# Side-chain recognition between a minibinder and the KAT2B bromodomain

The target was the bromodomain of human histone acetyltransferase KAT2B.

Target sequence: RDPDQLYSTLKSILQQVKSHQSAWPFMEPVKRTEAPGYYEVIRFPMDLKTMSERLKNRYYVSKKLFMADLQRVFTNCKEYNPPESEYYKCANILEKFFFSKIKEA

Starting binder sequence: MSEEMKKKVVENNISNVREELEDLRETDKPKDRKISVELVGMALKGIEKYNPKIFEDERVRRLAKEALRTGDPKVLEELAKILEELAQ

Here is the predicted structure of the unmutated complex.
Amino acid sequence: RDPDQLYSTLKSILQQVKSHQSAWPFMEPVKRTEAPGYYEVIRFPMDLKTMSERLKNRYYVSKKLFMADLQRVFTNCKEYNPPESEYYKCANILEKFFFSKIKEA
Amino acid sequence: MSEEMKKKVVENNISNVREELEDLRETDKPKDRKISVELVGMALKGIEKYNPKIFEDERVRRLAKEALRTGDPKVLEELAKILEELAQ
Repeated sequence: RDPDQLYSTLKSILQQVKSHQSAWPFMEPVKRTEAPGYYEVIRFPMDLKTMSERLKNRYYVSKKLFMADLQRVFTNCKEYNPPESEYYKCANILEKFFFSKIKEA
Repeated sequence: MSEEMKKKVVENNISNVREELEDLRETDKPKDRKISVELVGMALKGIEKYNPKIFEDERVRRLAKEALRTGDPKVLEELAKILEELAQ
């Protein structure tokens, strides 16, 4: 397996996700002041900034690890937020976008 | 889309420009540099889409064109500063 090709592929996908208009809720770790009780409900927080740091540190040695972290961003959002919320809708839109990009790779 | 959401999208794409600037400073690999330049272009399109007034500034248009042509971190730094100023 070519680690540099994997890195380049995952970087392109992640930055396309981060540039998406529905990505804004997930760009940084959830702030306690903006979501009271969040860290009592969500046991494995994840966000796109943390993923960018992990990518740069070469943590993603497989596509599976990358997909697991990104899936957790969406799963956490859907667990914490009601289905009619804007945050939940953003998660659905961004998840579809992500799957379309990962299939193209 | 609300004006608040547009502002967040613009701010996120400016942050993405900054991220690619740092990557361009750190890499000698031509493949990685090309990817970073392409990603800067994507981020700039996102900024223009949701705040086109920023791209009415002649400095922004000039620096964006030069940054995309050269991948020069000094040009990108100057561009990022102006984008941040105009997005306030």

All structures and binding outcomes described here were predicted by computation, and none came from an assay.

## 1. K81E

With K81E, the modelled complex seemed slightly more tightly bound, and this variant became the current lead. Position 81, in binder helix 5, made no lasting contact with the target as either lysine or glutamate, so the contacts did not explain the small gain.

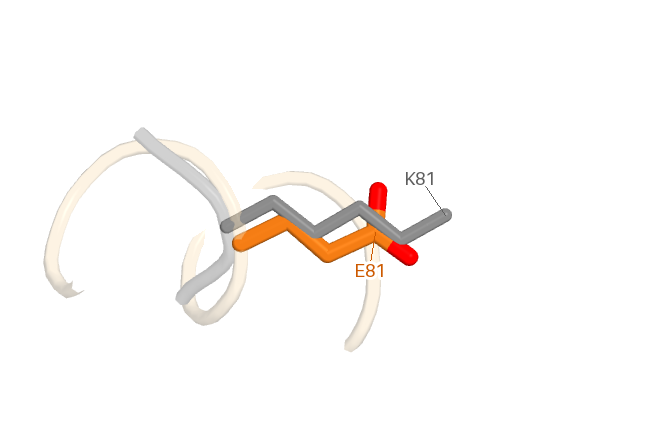
The K81E site, with the old side chain gray and the new one orange; target residues, otherwise blue, are too distant to appear. Dashes in these pictures mark polar contacts in a single prediction; the text goes by what most predictions agree on, which may be fewer bonds.

## 2. L39F/A43H

The prediction for L39F/A43H was that binding would be severely compromised. In binder helix 2, L39 had rested against target K11, S12 and Q15, while A43 had no stable partner. The variant could not be placed reliably on the target. Either larger side chain may have crowded the interface.

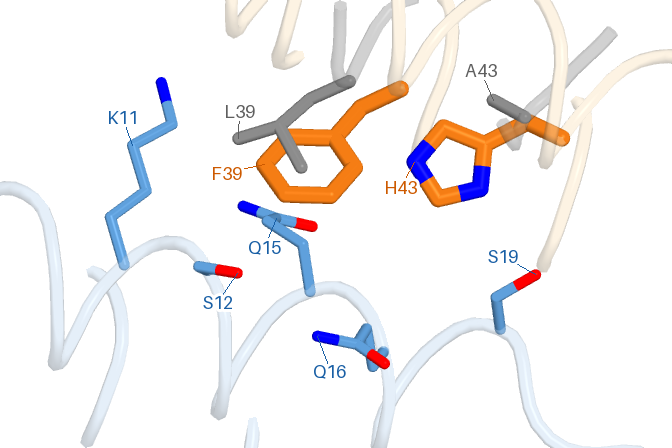
L39F/A43H beside target K11, S12, Q15, Q16 and S19.

## 3. K8L/E20Y

K8L/E20Y was predicted to leave the binder holding the target far less tightly. In binder helix 1, K8 had lain against target W24, and E20 had formed a salt bridge with target K11. No dependable binding geometry emerged. Tyrosine cannot replace that charge pair, a plausible cause, although K8L may also have contributed.

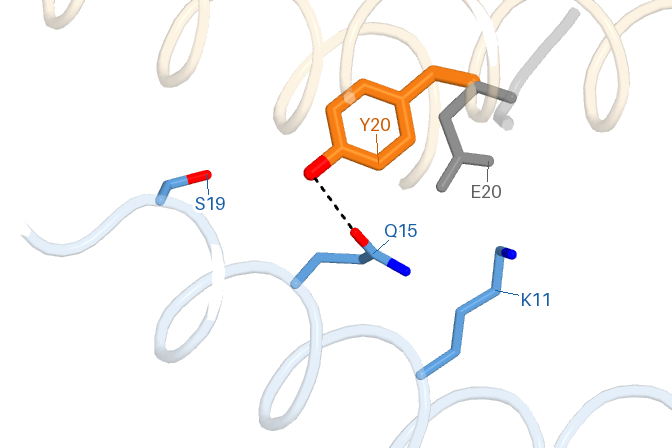
E20Y with target K11, Q15 and S19.

## 4. I35Y

The sequence containing I35Y bound the target far more loosely in the calculation. I35, in binder helix 2, had packed against target S8, and this mutation alone left the binder without a well-defined placement. The aromatic ring was probably too bulky for the site.

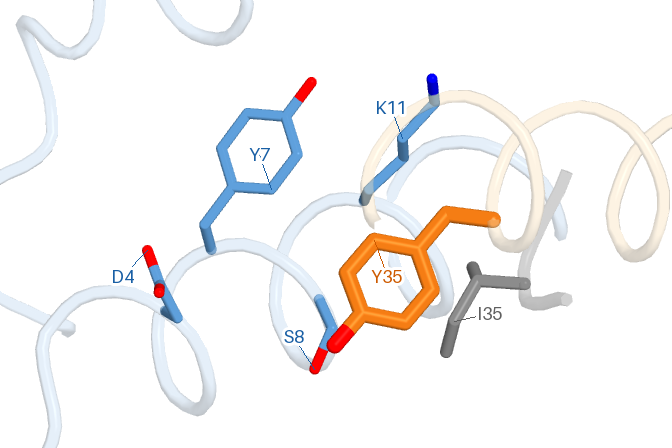
I35Y near target D4, Y7, S8 and K11.

## 5. M1L/S36H

The M1L/S36H variant was expected to bind less strongly than the current lead. At the binder's N-terminus, leucine preserved the packing against target Q21. In helix 2, however, binder S36 had hydrogen-bonded to target K11, whereas histidine only grazed target Y7 and K11.

Binder M5 also lost contact with target W24. These losses apparently outweighed new salt bridges from binder E19 and K31 to target K11 and D4, respectively.

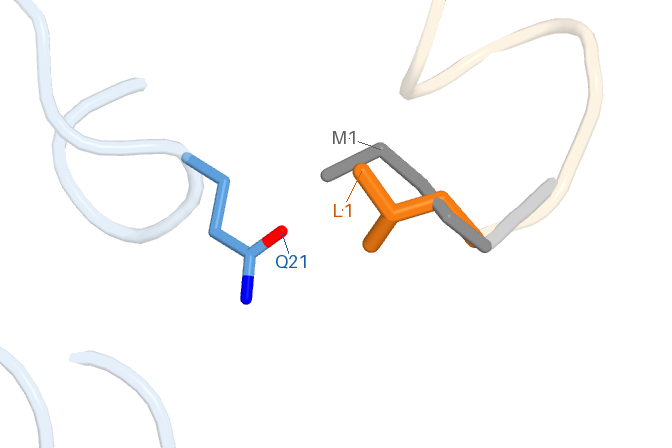
M1L next to target Q21.

## 6. K29N/L39T

With K29N/L39T, the computed complex seemed far more loosely bound. Replacing K29, in a binder loop, removed a like charge near target R58 but also a salt bridge to target D4. Threonine at binder position 39 reached only target Q15, giving up K11 and S12.

The binder shifted, and its M1 and V9 left target Q21. The missing charge, the shorter side chain or both may have loosened its anchoring.

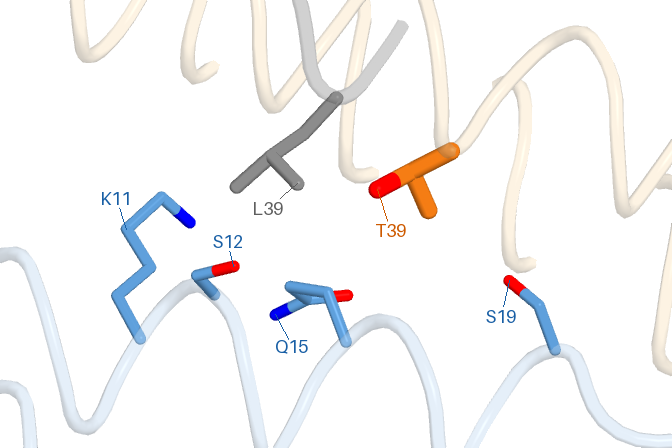
L39T with target K11, S12, Q15 and S19.

## 7. A43H/G46M

Introducing A43H/G46M was predicted to improve binding greatly, and the variant became the current lead. Neither position in binder helix 2 had engaged the target consistently. Now H43 packed against target Q15 and S19, and M46 against target S19 and H20.

Binder N16 moved its hydrogen bond from target S19 to the backbone of target K18, and binder Y50 lost one to target Q21. Filling unused space around target S19 probably accounted for the gain. The acceptance of H43 also pointed to L39F as the likelier problem in variant 2.

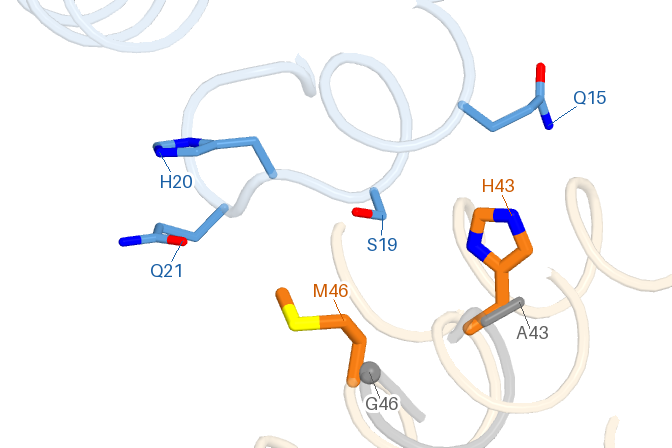
A43H/G46M alongside target Q15, S19, H20 and Q21.

## 8. M5K/V9Q

In the model, M5K/V9Q left the binder gripping the target far less tightly. In binder helix 1, M5 had touched target W24 and E86, whereas lysine offered only a salt bridge to E86. Binder Q9 retained valine's contact with target Q21 and hydrogen-bonded to the backbone of target S19.

Binder N13 lost its own bond to that backbone, while binder K8 and N12 parted from target W24 and M27. New polar contacts seemed a poor exchange for this nonpolar packing.

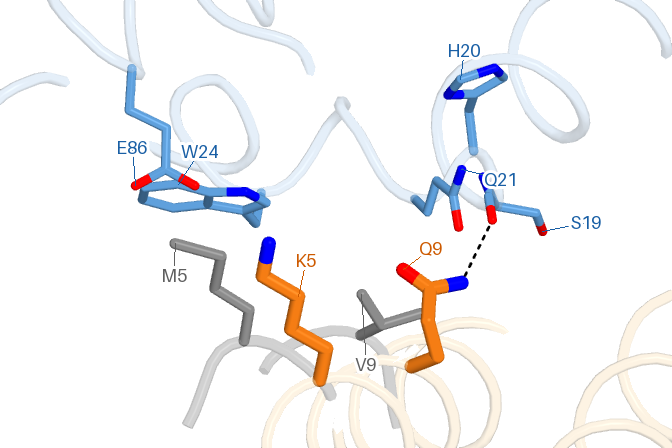
M5K/V9Q with target S19, H20, Q21, W24 and E86.

## 9. N13S/E20W

The sequence containing N13S/E20W was computed to bind far more loosely. In helix 1, binder N13 had hydrogen-bonded to the backbone of target S19, and binder E20 had paired with target K11 while hydrogen-bonding to Q15. The variant found no convincing docked arrangement. As in variant 3, an aromatic ring had replaced the carboxylate, suggesting a shared cause, though serine's shorter reach may also have mattered.

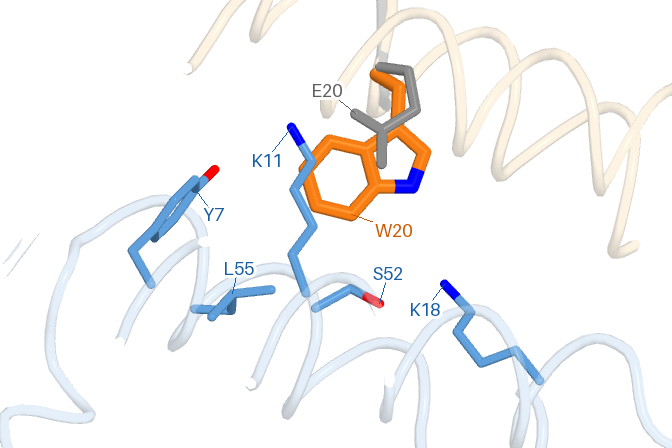
E20W, with the old binder superimposed on the new pose, among target Y7, K11, K18, S52 and L55.

## 10. L39D/I82V

The L39D/I82V variant appeared, in the prediction, to bind far less strongly than the current lead. Binder position 82, in helix 5, had no persistent target contact before or after. Binder D39 still touched target Q15 and exchanged leucine's packing against target K11 for a salt bridge, while binder K29 lost its bridge to target D4. Stripping water from a carboxylate at this packed site probably cost more than the new pairing returned.

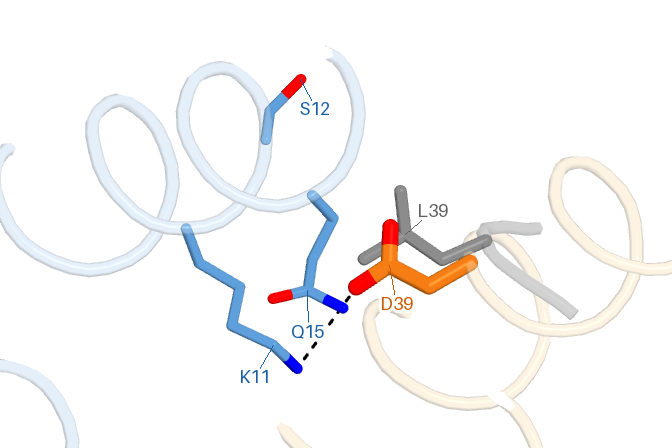
L39D beside target K11, S12 and Q15.

## 11. D32E/I35D

With D32E/I35D, the predicted complex seemed more tightly bound, making this variant the current lead. In binder helix 2, D32 had only brushed target S8. The longer glutamate lay against target Y7 and formed a salt bridge with target R58, despite approaching the like charge of target D4.

Binder D35 replaced isoleucine's packing with a hydrogen bond to target S8, so a small polar group fitted where tyrosine apparently had not. Either mutation, or both, could have supplied the gain.

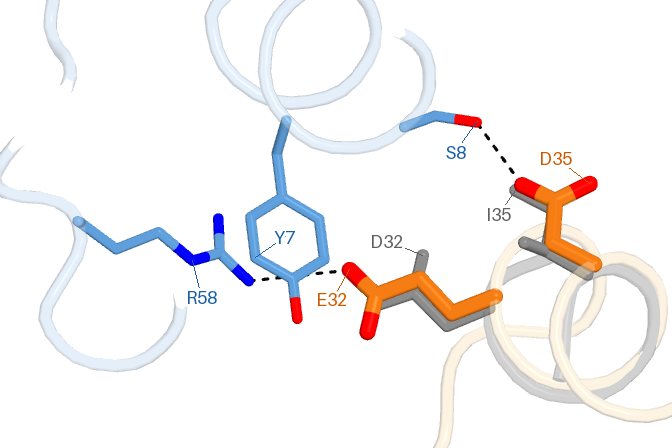
D32E/I35D with target Y7, S8 and R58.

## 12. E19D/M46S

Making E19D/M46S was expected to compromise binding. In binder helix 1, the shorter D19 kept the salt bridge to target K18 but lost the hydrogen bond to target Q15. Binder S46 hydrogen-bonded to target S19 in place of methionine's packing. Reduced reach at either position may explain the decline, which came despite a new salt bridge between binder E22 and target K56.

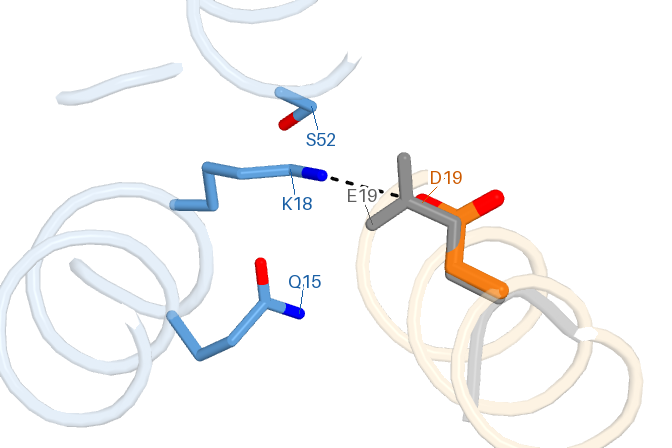
E19D near target Q15, K18 and S52.

## 13. M1L/H43A

M1L/H43A left the modelled binder holding the target about as tightly, and the current lead was retained. Binder L1 and A43 only skimmed target Q21 and S19, respectively. Binder Y50 regained its hydrogen bond to target Q21, while binder N16, E19 and E26 lost polar contacts.

These changes did not readily explain the even outcome. It suggested, without isolating either effect, that G46M had mattered more than A43H in variant 7, and S36H more than M1L in variant 5.

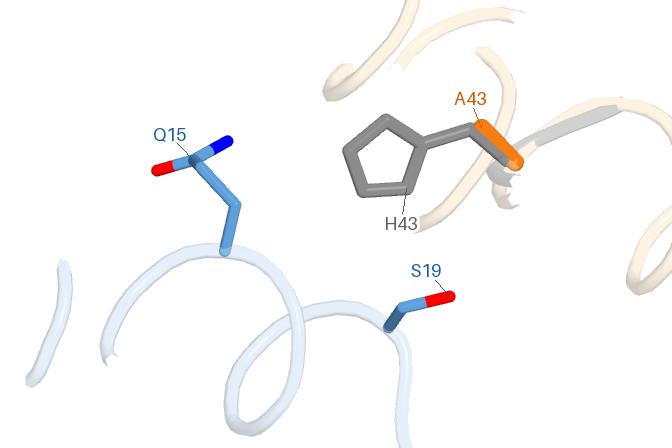
H43A beside target Q15 and S19.

## 14. M42D

The M42D variant was predicted to bind less strongly than the current lead. M42, in binder helix 2, had lain across target Q15 and Q16, whereas aspartate made only glancing contact with target S19. The lost packing was the likely cause, and a new hydrogen bond from binder H43 to target S19 did not offset it.

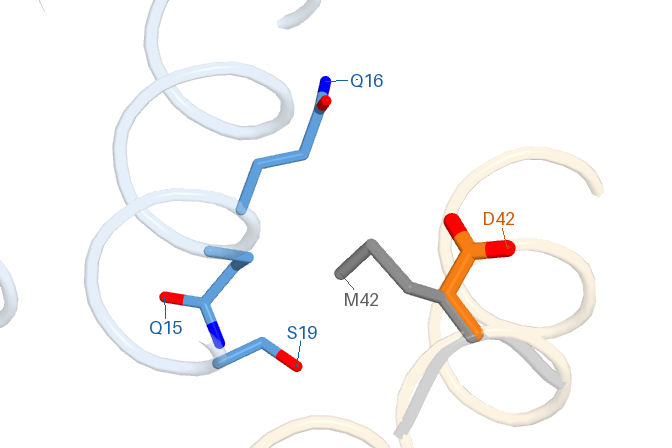
M42D with target Q15, Q16 and S19.

## What the target asked of a binder

The best design was variant 11, which carried D32E/I35D/A43H/G46M/K81E and was predicted to bind far more tightly than the starting sequence.

Final binder sequence: MSEEMKKKVVENNISNVREELEDLRETDKPKERKDSVELVGMHLKMIEKYNPKIFEDERVRRLAKEALRTGDPKVLEELAEILEELAQ

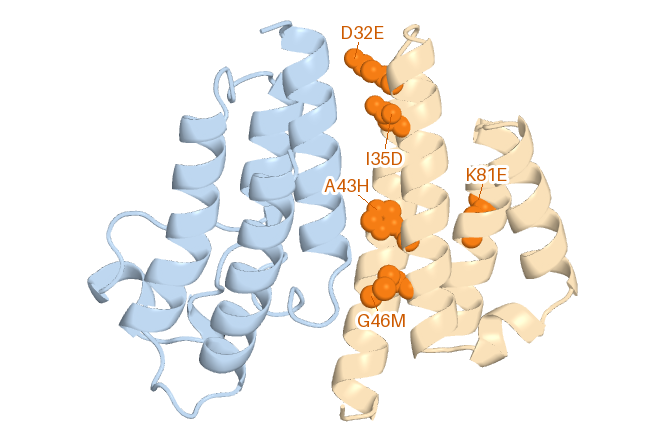
The final complex, with the target pale blue, the binder pale orange and side chains that differ from the start as orange spheres.

The predictions favored acidic side chains along binder helix 1, where E19, E20, D23 and E26 met target K11, K18 and K56. Binder N13 and N16 added hydrogen bonds to the target backbone, while binder K8 and N12 covered target W24 and M27.

In binder helix 2, they favored polar E32, D35 and S36 facing target R58, S8 and K11, followed by nonpolar L39, M42 and M46 along the target surface from K11 to S19. Binder H43 appeared dispensable.

They disfavored variants with aromatic rings at binder positions 20, 35, 36 or 39, short polar side chains at 39, 42 or 46, or reduced packing against target W24. Of these liabilities, only I35Y and M42D were tested alone, and the rest were inferred from paired mutations.